# Reading a nanobody interface, variant by variant

Our target is a halobacterial output domain-containing protein from Natrialbaceae.

Target sequence: MPASNGDSDDANESSVLERRYDERTTASIAVVESIAAAEGVDPTAIEDEYGATLLDSVDPKALDTLVGDGDGGGTVAVEFVFLDYRVRVDDAGRIRIFDDDR

Starting nanobody: EVQLLESGGGEVQPGGSLRLSCAASGFTFSLYAMSWYRQAPGKQREWVSTISRGGSTHYAESVKGRFTISRDNAKNTLYLQMSSLRAEDTAVYYCATLKPNIDDFFDPDSFYWGQGTLVTVKP

Computed backbone of the complex, before any changes:
Amino acid sequence: MPASNGDSDDANESSVLERRYDERTTASIAVVESIAAAEGVDPTAIEDEYGATLLDSVDPKALDTLVGDGDGGGTVAVEFVFLDYRVRVDDAGRIRIFDDDR
Amino acid sequence: EVQLLESGGGEVQPGGSLRLSCAASGFTFSLYAMSWYRQAPGKQREWVSTISRGGSTHYAESVKGRFTISRDNAKNTLYLQMSSLRAEDTAVYYCATLKPNIDDFFDPDSFYWGQGTLVTVKP
Repeated sequence: MPASNGDSDDANESSVLERRYDERTTASIAVVESIAAAEGVDPTAIEDEYGATLLDSVDPKALDTLVGDGDGGGTVAVEFVFLDYRVRVDDAGRIRIFDDDR
Repeated sequence: EVQLLESGGGEVQPGGSLRLSCAASGFTFSLYAMSWYRQAPGKQREWVSTISRGGSTHYAESVKGRFTISRDNAKNTLYLQMSSLRAEDTAVYYCATLKPNIDDFFDPDSFYWGQGTLVTVKP
């Protein structure tokens, strides 16, 4: 069998949710919105019902600085766990949410 | 193909109970939050309840304490136990889950929807 090519699009991991971010919505905001969507709740419920903020897992300003407006080449990526999801954000504007139940 | 099929609707007296079911297929059920929505005649579809993939439950204020959402991942089935039913609960009830690639999670086109099951609470 040929090896996987190393592109993030192969079937090595199945994401639960994928979304893009850009200059209109910062990566940190888009992550919270994506986790809320994956949980089927309004974004305000993340703090109000779960008692959680993104800062518990990653500094939102640092994340936004590292990945910028999502117009990069995909060479910078940040991965962290938030609310039992493994979240991967790259500088090419892509947010991918994975089940962290491994 | 993703399919969601609701059942269990019917007519009931005020104060009565019904249990709705939603049979799901075409996706890995256990990885996704599942929701119930309802739509009364002439009204917008409204959110009723959600259960996360981890089992956390969330309810609209109008149904808290009366409705219980649950899931059986082995059977790919979502449930809504409704009790203390009122006339204002009369609606078509829909099972829903979010599509994995979304542009706007508030857009109805970002969800897979069932066909709905009618609940009528008689006066």

Every structure and binding outcome here comes from computation, not from experiment.

## The CDR2 edge and the base of CDR3

We begin with the starting nanobody as our reference, numbered sequentially along its chain, and make H58L in CDR2. Predicted binding is much weaker. H58 rests against the target's V41 and Y50 and hydrogen-bonds to its E49 and Y50. Leucine's side chain cannot make such bonds, which may be why the variant finds no reliable binding position.

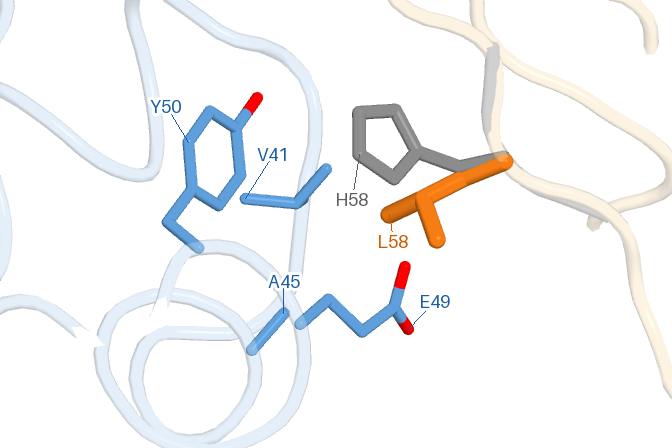
H58L laid onto the reference pose, with the old side chain gray, the new one orange and target residues V41, A45, E49 and Y50 blue. Only one of the repeated predictions is pictured each time, with dashes for its possible hydrogen bonds; only those that persist from model to model count as bonds in the text.

Now take L98I in CDR3, which scores above the reference. Leucine touches the target's A37; isoleucine keeps that contact and also reaches its L17, although the nanobody's R53 stops packing against target D99. Branching closer to the backbone seems to fit this hydrophobic patch better. We carry L98I forward.

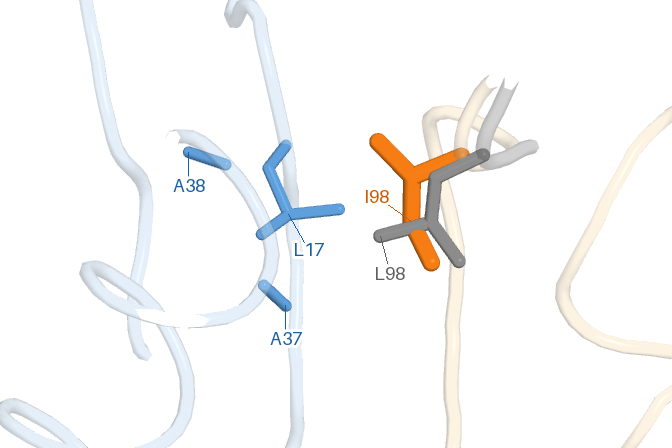
L98I with target residues L17, A37 and A38.

## Around the target's E39 and G40

Pairing L31F in CDR1 with S52N in CDR2 is predicted to diminish binding. Where serine only grazes the target's E39, asparagine lies against it and forms a hydrogen bond. Meanwhile, L31's packing against target D99 gives way to a faint touch from phenylalanine. We cannot separate the effects, but notice that an added hydrogen bond does not guarantee a gain.

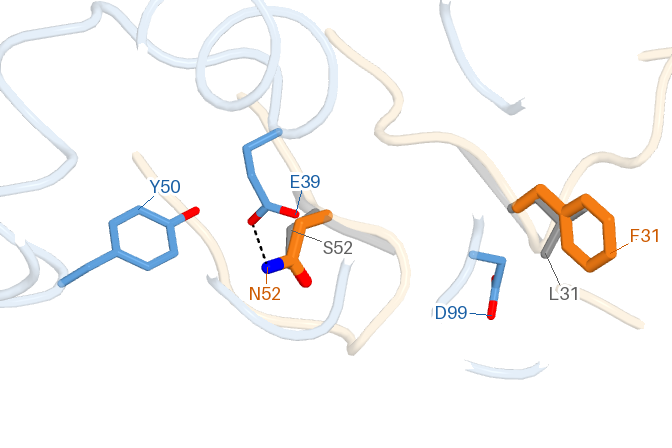
S52N and L31F with target residues E39, Y50 and D99.

S52G with D103N in CDR3 underperforms in silico. Glycine gives up serine's light contact with the target's E39 and Y50, while residue 103 still just brushes target R19. Such small changes in contact do not explain the result.

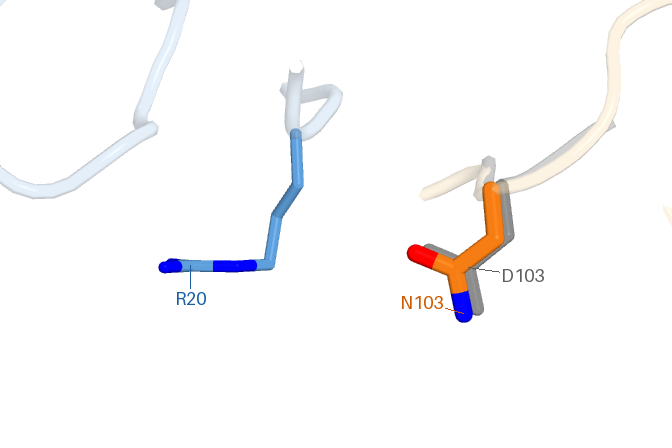
D103N with target residue R20.

With S35L in CDR1 and D103E, predicted binding is essentially unchanged. The larger leucine settles against the target's G40, glutamate has no lasting partner, and the nanobody's R53 regains its packing against target D99. The extra contact brings no net benefit, so we keep neither mutation.

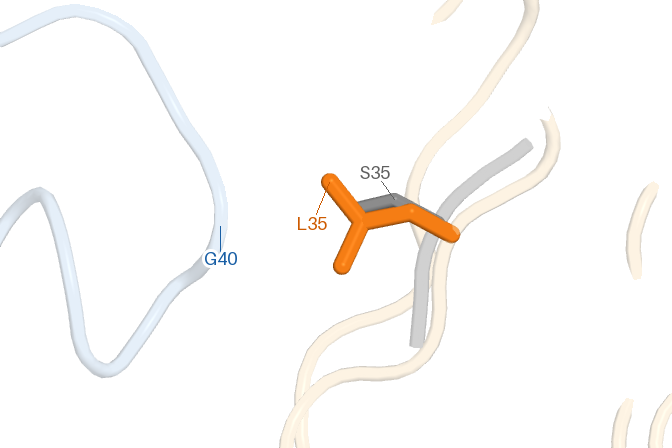
S35L with target residue G40.

## Charged and aromatic side chains across the loops

Next come R53K in CDR2 and F105L in CDR3, and predicted binding is sharply reduced. Lysine preserves the salt bridge to the target's D99 but loses arginine's hydrogen bonds to its Y85 and D84 backbone. At 105, contact shifts from target A36, A37 and P43 to R19, E33 and A37. Losing arginine's broad hydrogen-bonding head is a plausible cost, though either mutation could be responsible.

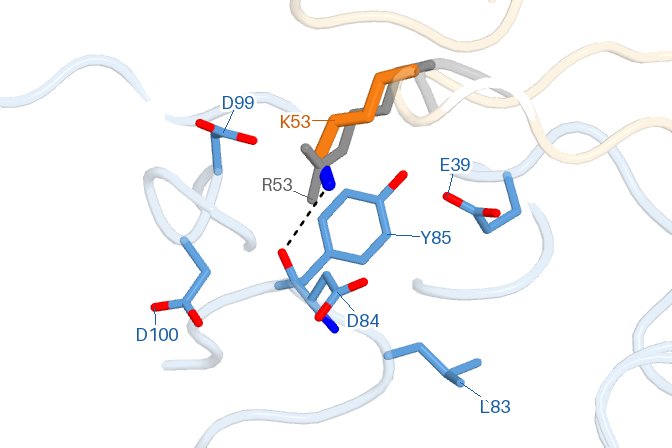
R53K with target residues including D84, Y85 and D99.

F105H alone scores far below the reference. Phenylalanine lies on a nonpolar surface formed by the target's A36, A37 and P43, and with histidine the nanobody cannot be placed with confidence. A more polar side chain probably suits that surface poorly.

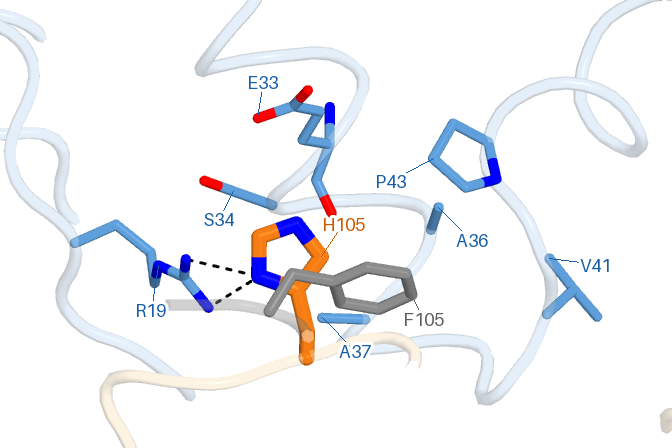
F105H with target residues including A36, A37 and P43.

Over in CDR1, Y32F gives weaker predicted binding. Both rings sit against the target's V16, but only tyrosine has a hydroxyl to bond with its backbone. The nanobody's F105 also loses contact with target P43. In this background, either loss could matter.

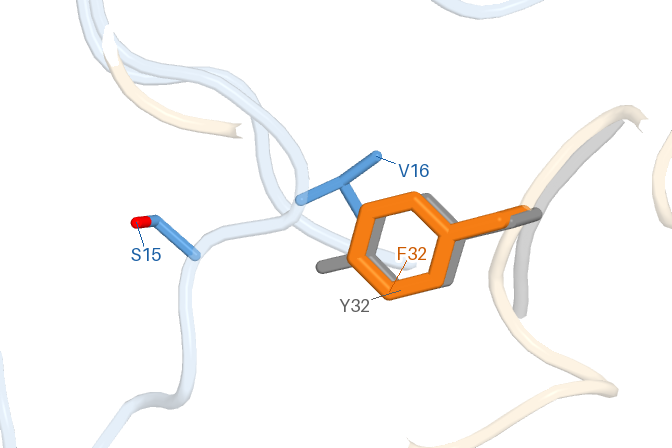
Y32F with target residues S15 and V16.

## Contacts with the target's backbone

S52K together with P100L in CDR3 is predicted to diminish binding greatly. In the reference, S52 sits lightly beside the target's E39, and the backbone of P100 hydrogen-bonds to that of target E18, on a strand. The variant yields no trustworthy complex. Lysine may be too long despite its complementary charge, or the loop may need proline's rigidity.

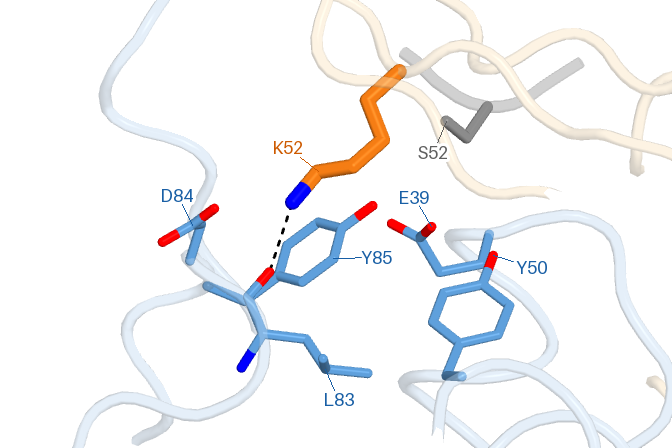
S52K with target residues including E39, Y50 and D84.

What about T50Y and R53Y, both in CDR2? This variant underperforms badly in silico. The small T50 fits against the target's G40 and bonds to its backbone, while R53 engages target D84, Y85 and D99. With no dependable pose, we can only infer that one tyrosine crowds a tight spot or that the other removes a useful charge.

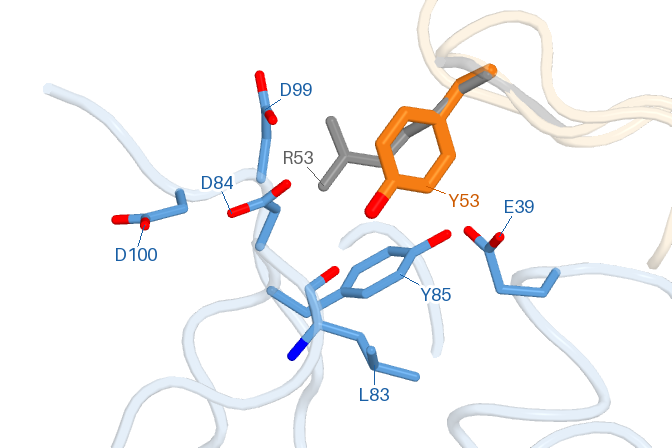
R53Y laid onto the reference pose, with target residues including D84, Y85 and D99.

Combine Y32R with I102L in CDR3, and predicted binding is far weaker. In the reference, Y32 bonds to the target's V16, while I102 leans on its L17 and pairs backbone to backbone with its E18. The variant's placement is uncertain, and this pair alone cannot tell us which mutation is costly.

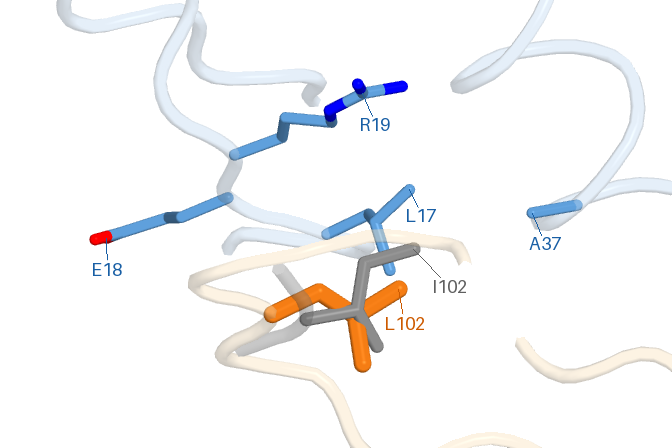
I102L with target residues L17, E18, R19 and A37.

## Beside the target's E49 and Y50

S56R in CDR2 with N101V in CDR3 is predicted to boost binding. Serine has no consistent partner, whereas the longer arginine reaches the target's Y50 and lies against it. Residue 101 only skims target E18 before and after. The new packing is a tempting explanation, but valine might also steady the loop. Both mutations join L98I in the reference.

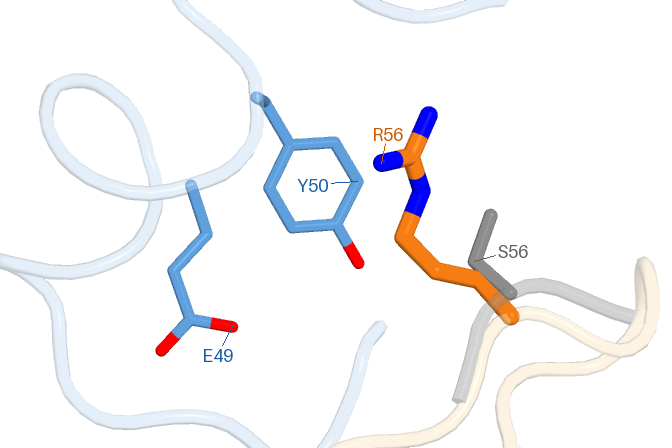
S56R with target residues E49 and Y50.

On this background, H58D leaves predicted binding greatly reduced. Histidine's hydrogen bonds to the target's E49 and Y50 give way to a negative charge close to E49, and the nanobody's I98 loses contact with target L17. Repulsion probably contributes, but neutral leucine also fares poorly here, suggesting that histidine's own interactions matter.

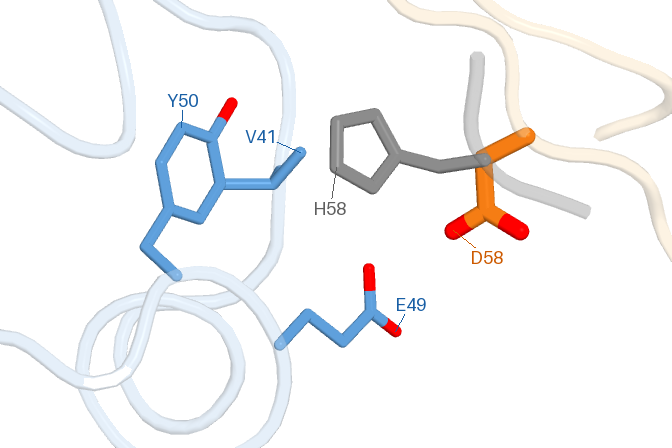
H58D with target residues V41, E49 and Y50.

The variant carrying Y32W and R56W scores far below the reference. The tryptophans still touch the target's V16 and Y50, respectively, but the hydrogen bond to V16 disappears, as does the packing of nanobody L31 against target D99. We also remove a positive charge facing an acidic target. Larger rings apparently do not compensate.

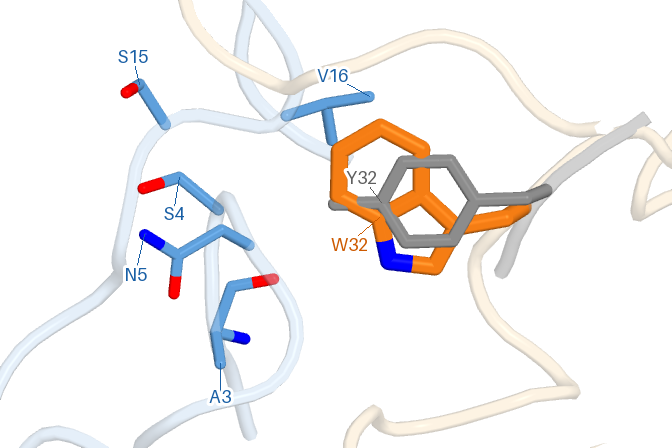
Y32W with target residues including S15 and V16.

## From CDR2 along CDR3

With T50F and R53I, predicted binding is much weaker. Neither new side chain can reproduce the hydrogen bonds to the target's G40, D84 and Y85 or the salt bridge to its D99, and no convincing pose emerges. As with the tyrosines, at least one of the original residues seems important.

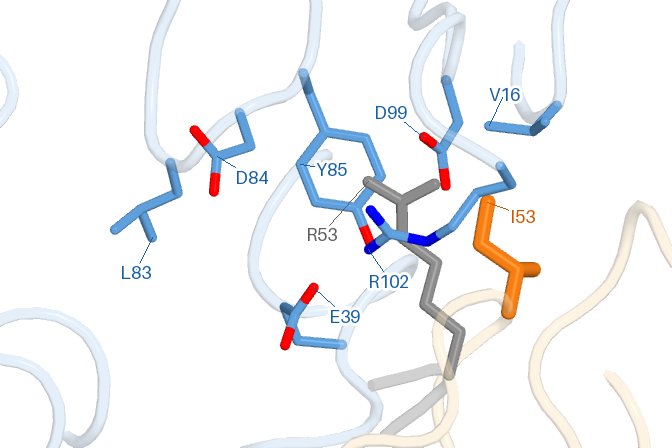
R53I with target residues including D84, Y85 and D99.

V101G underperforms in silico by a wide margin. Valine hardly contacts the target's E18, yet with glycine the nanobody has no well-defined position. Direct contacts cannot explain this. Both asparagine and valine support a bound model, so glycine may leave the loop too flexible between P100 and I102.

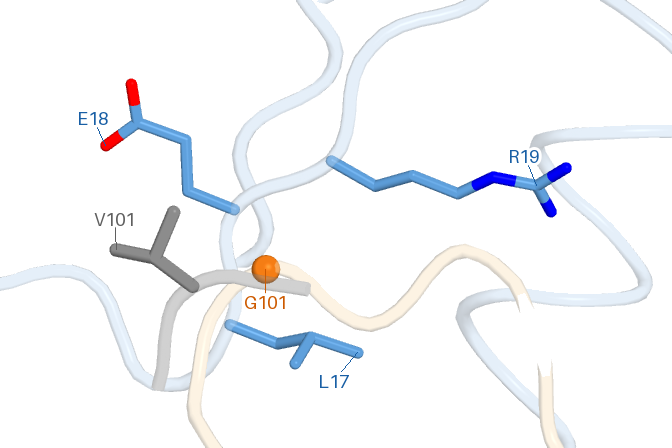
V101G laid onto the reference pose, with target residues L17, E18 and R19.

Now pair Y32R with F105P, and the variant outperforms the reference in silico. CDR1 loosens its hold: R32 only brushes the target's V16, without tyrosine's hydrogen bond, and L31 stops packing against target D99. In CDR3, residue 105 trades target A37 and P43 for R19, and the neighboring F106 gains contact with target E33. Proline may reshape the loop enough to outweigh the losses, although neither mutation is tested alone. Notice how differently Y32R fares here than with I102L. We keep both mutations.

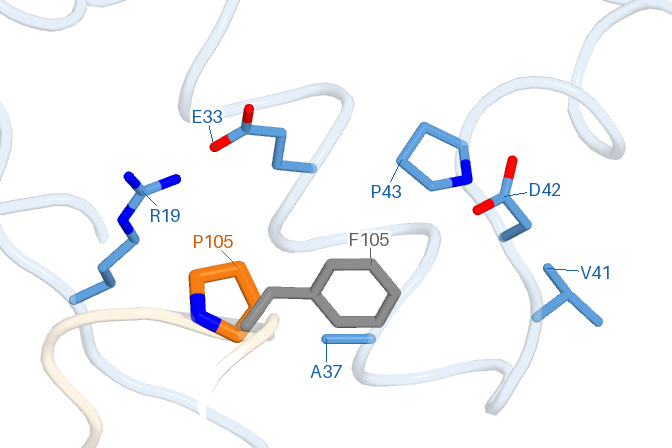
F105P with target residues including R19, E33, A37 and P43.

## The whole interface

Our best design carries Y32R, S56R, L98I, N101V and F105P, and its predicted binding is far stronger than that of the start, with a confidently modelled interface.

Final nanobody: EVQLLESGGGEVQPGGSLRLSCAASGFTFSLRAMSWYRQAPGKQREWVSTISRGGRTHYAESVKGRFTISRDNAKNTLYLQMSSLRAEDTAVYYCATIKPVIDDPFDPDSFYWGQGTLVTVKP

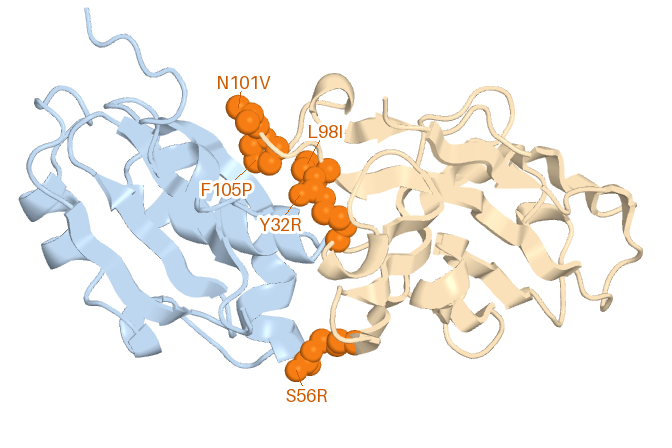
The final complex, with the target pale blue, the nanobody pale orange and side chains that differ from the start as orange spheres.

So what does this target want? In CDR2, the predictions favor specific polar chemistry: a small T50 bonding to target G40, R53 linking target D84, Y85 and D99, and H58 bonding to target E49 and Y50. They also favor keeping serine at 52 and, on paired evidence only, a long, positive arginine at 56.

In CDR3, they favor hydrophobic packing from what is probably a restrained loop. Branched I98 covers target L17 and A37, while P100 and I102 pair with the backbone of target E18. P105 meets target R19, and aromatic F106 rests against target E33 and P43. CDR1's contacts appear more negotiable, depending on the accompanying mutations.

The predictions argue against leucine or an acid at nanobody position 58, bulky uncharged replacements at 50 and 53 together, glycine at 101 and histidine at 105. They favor preserving CDR2's hydrogen bonds while refining the fit of CDR3.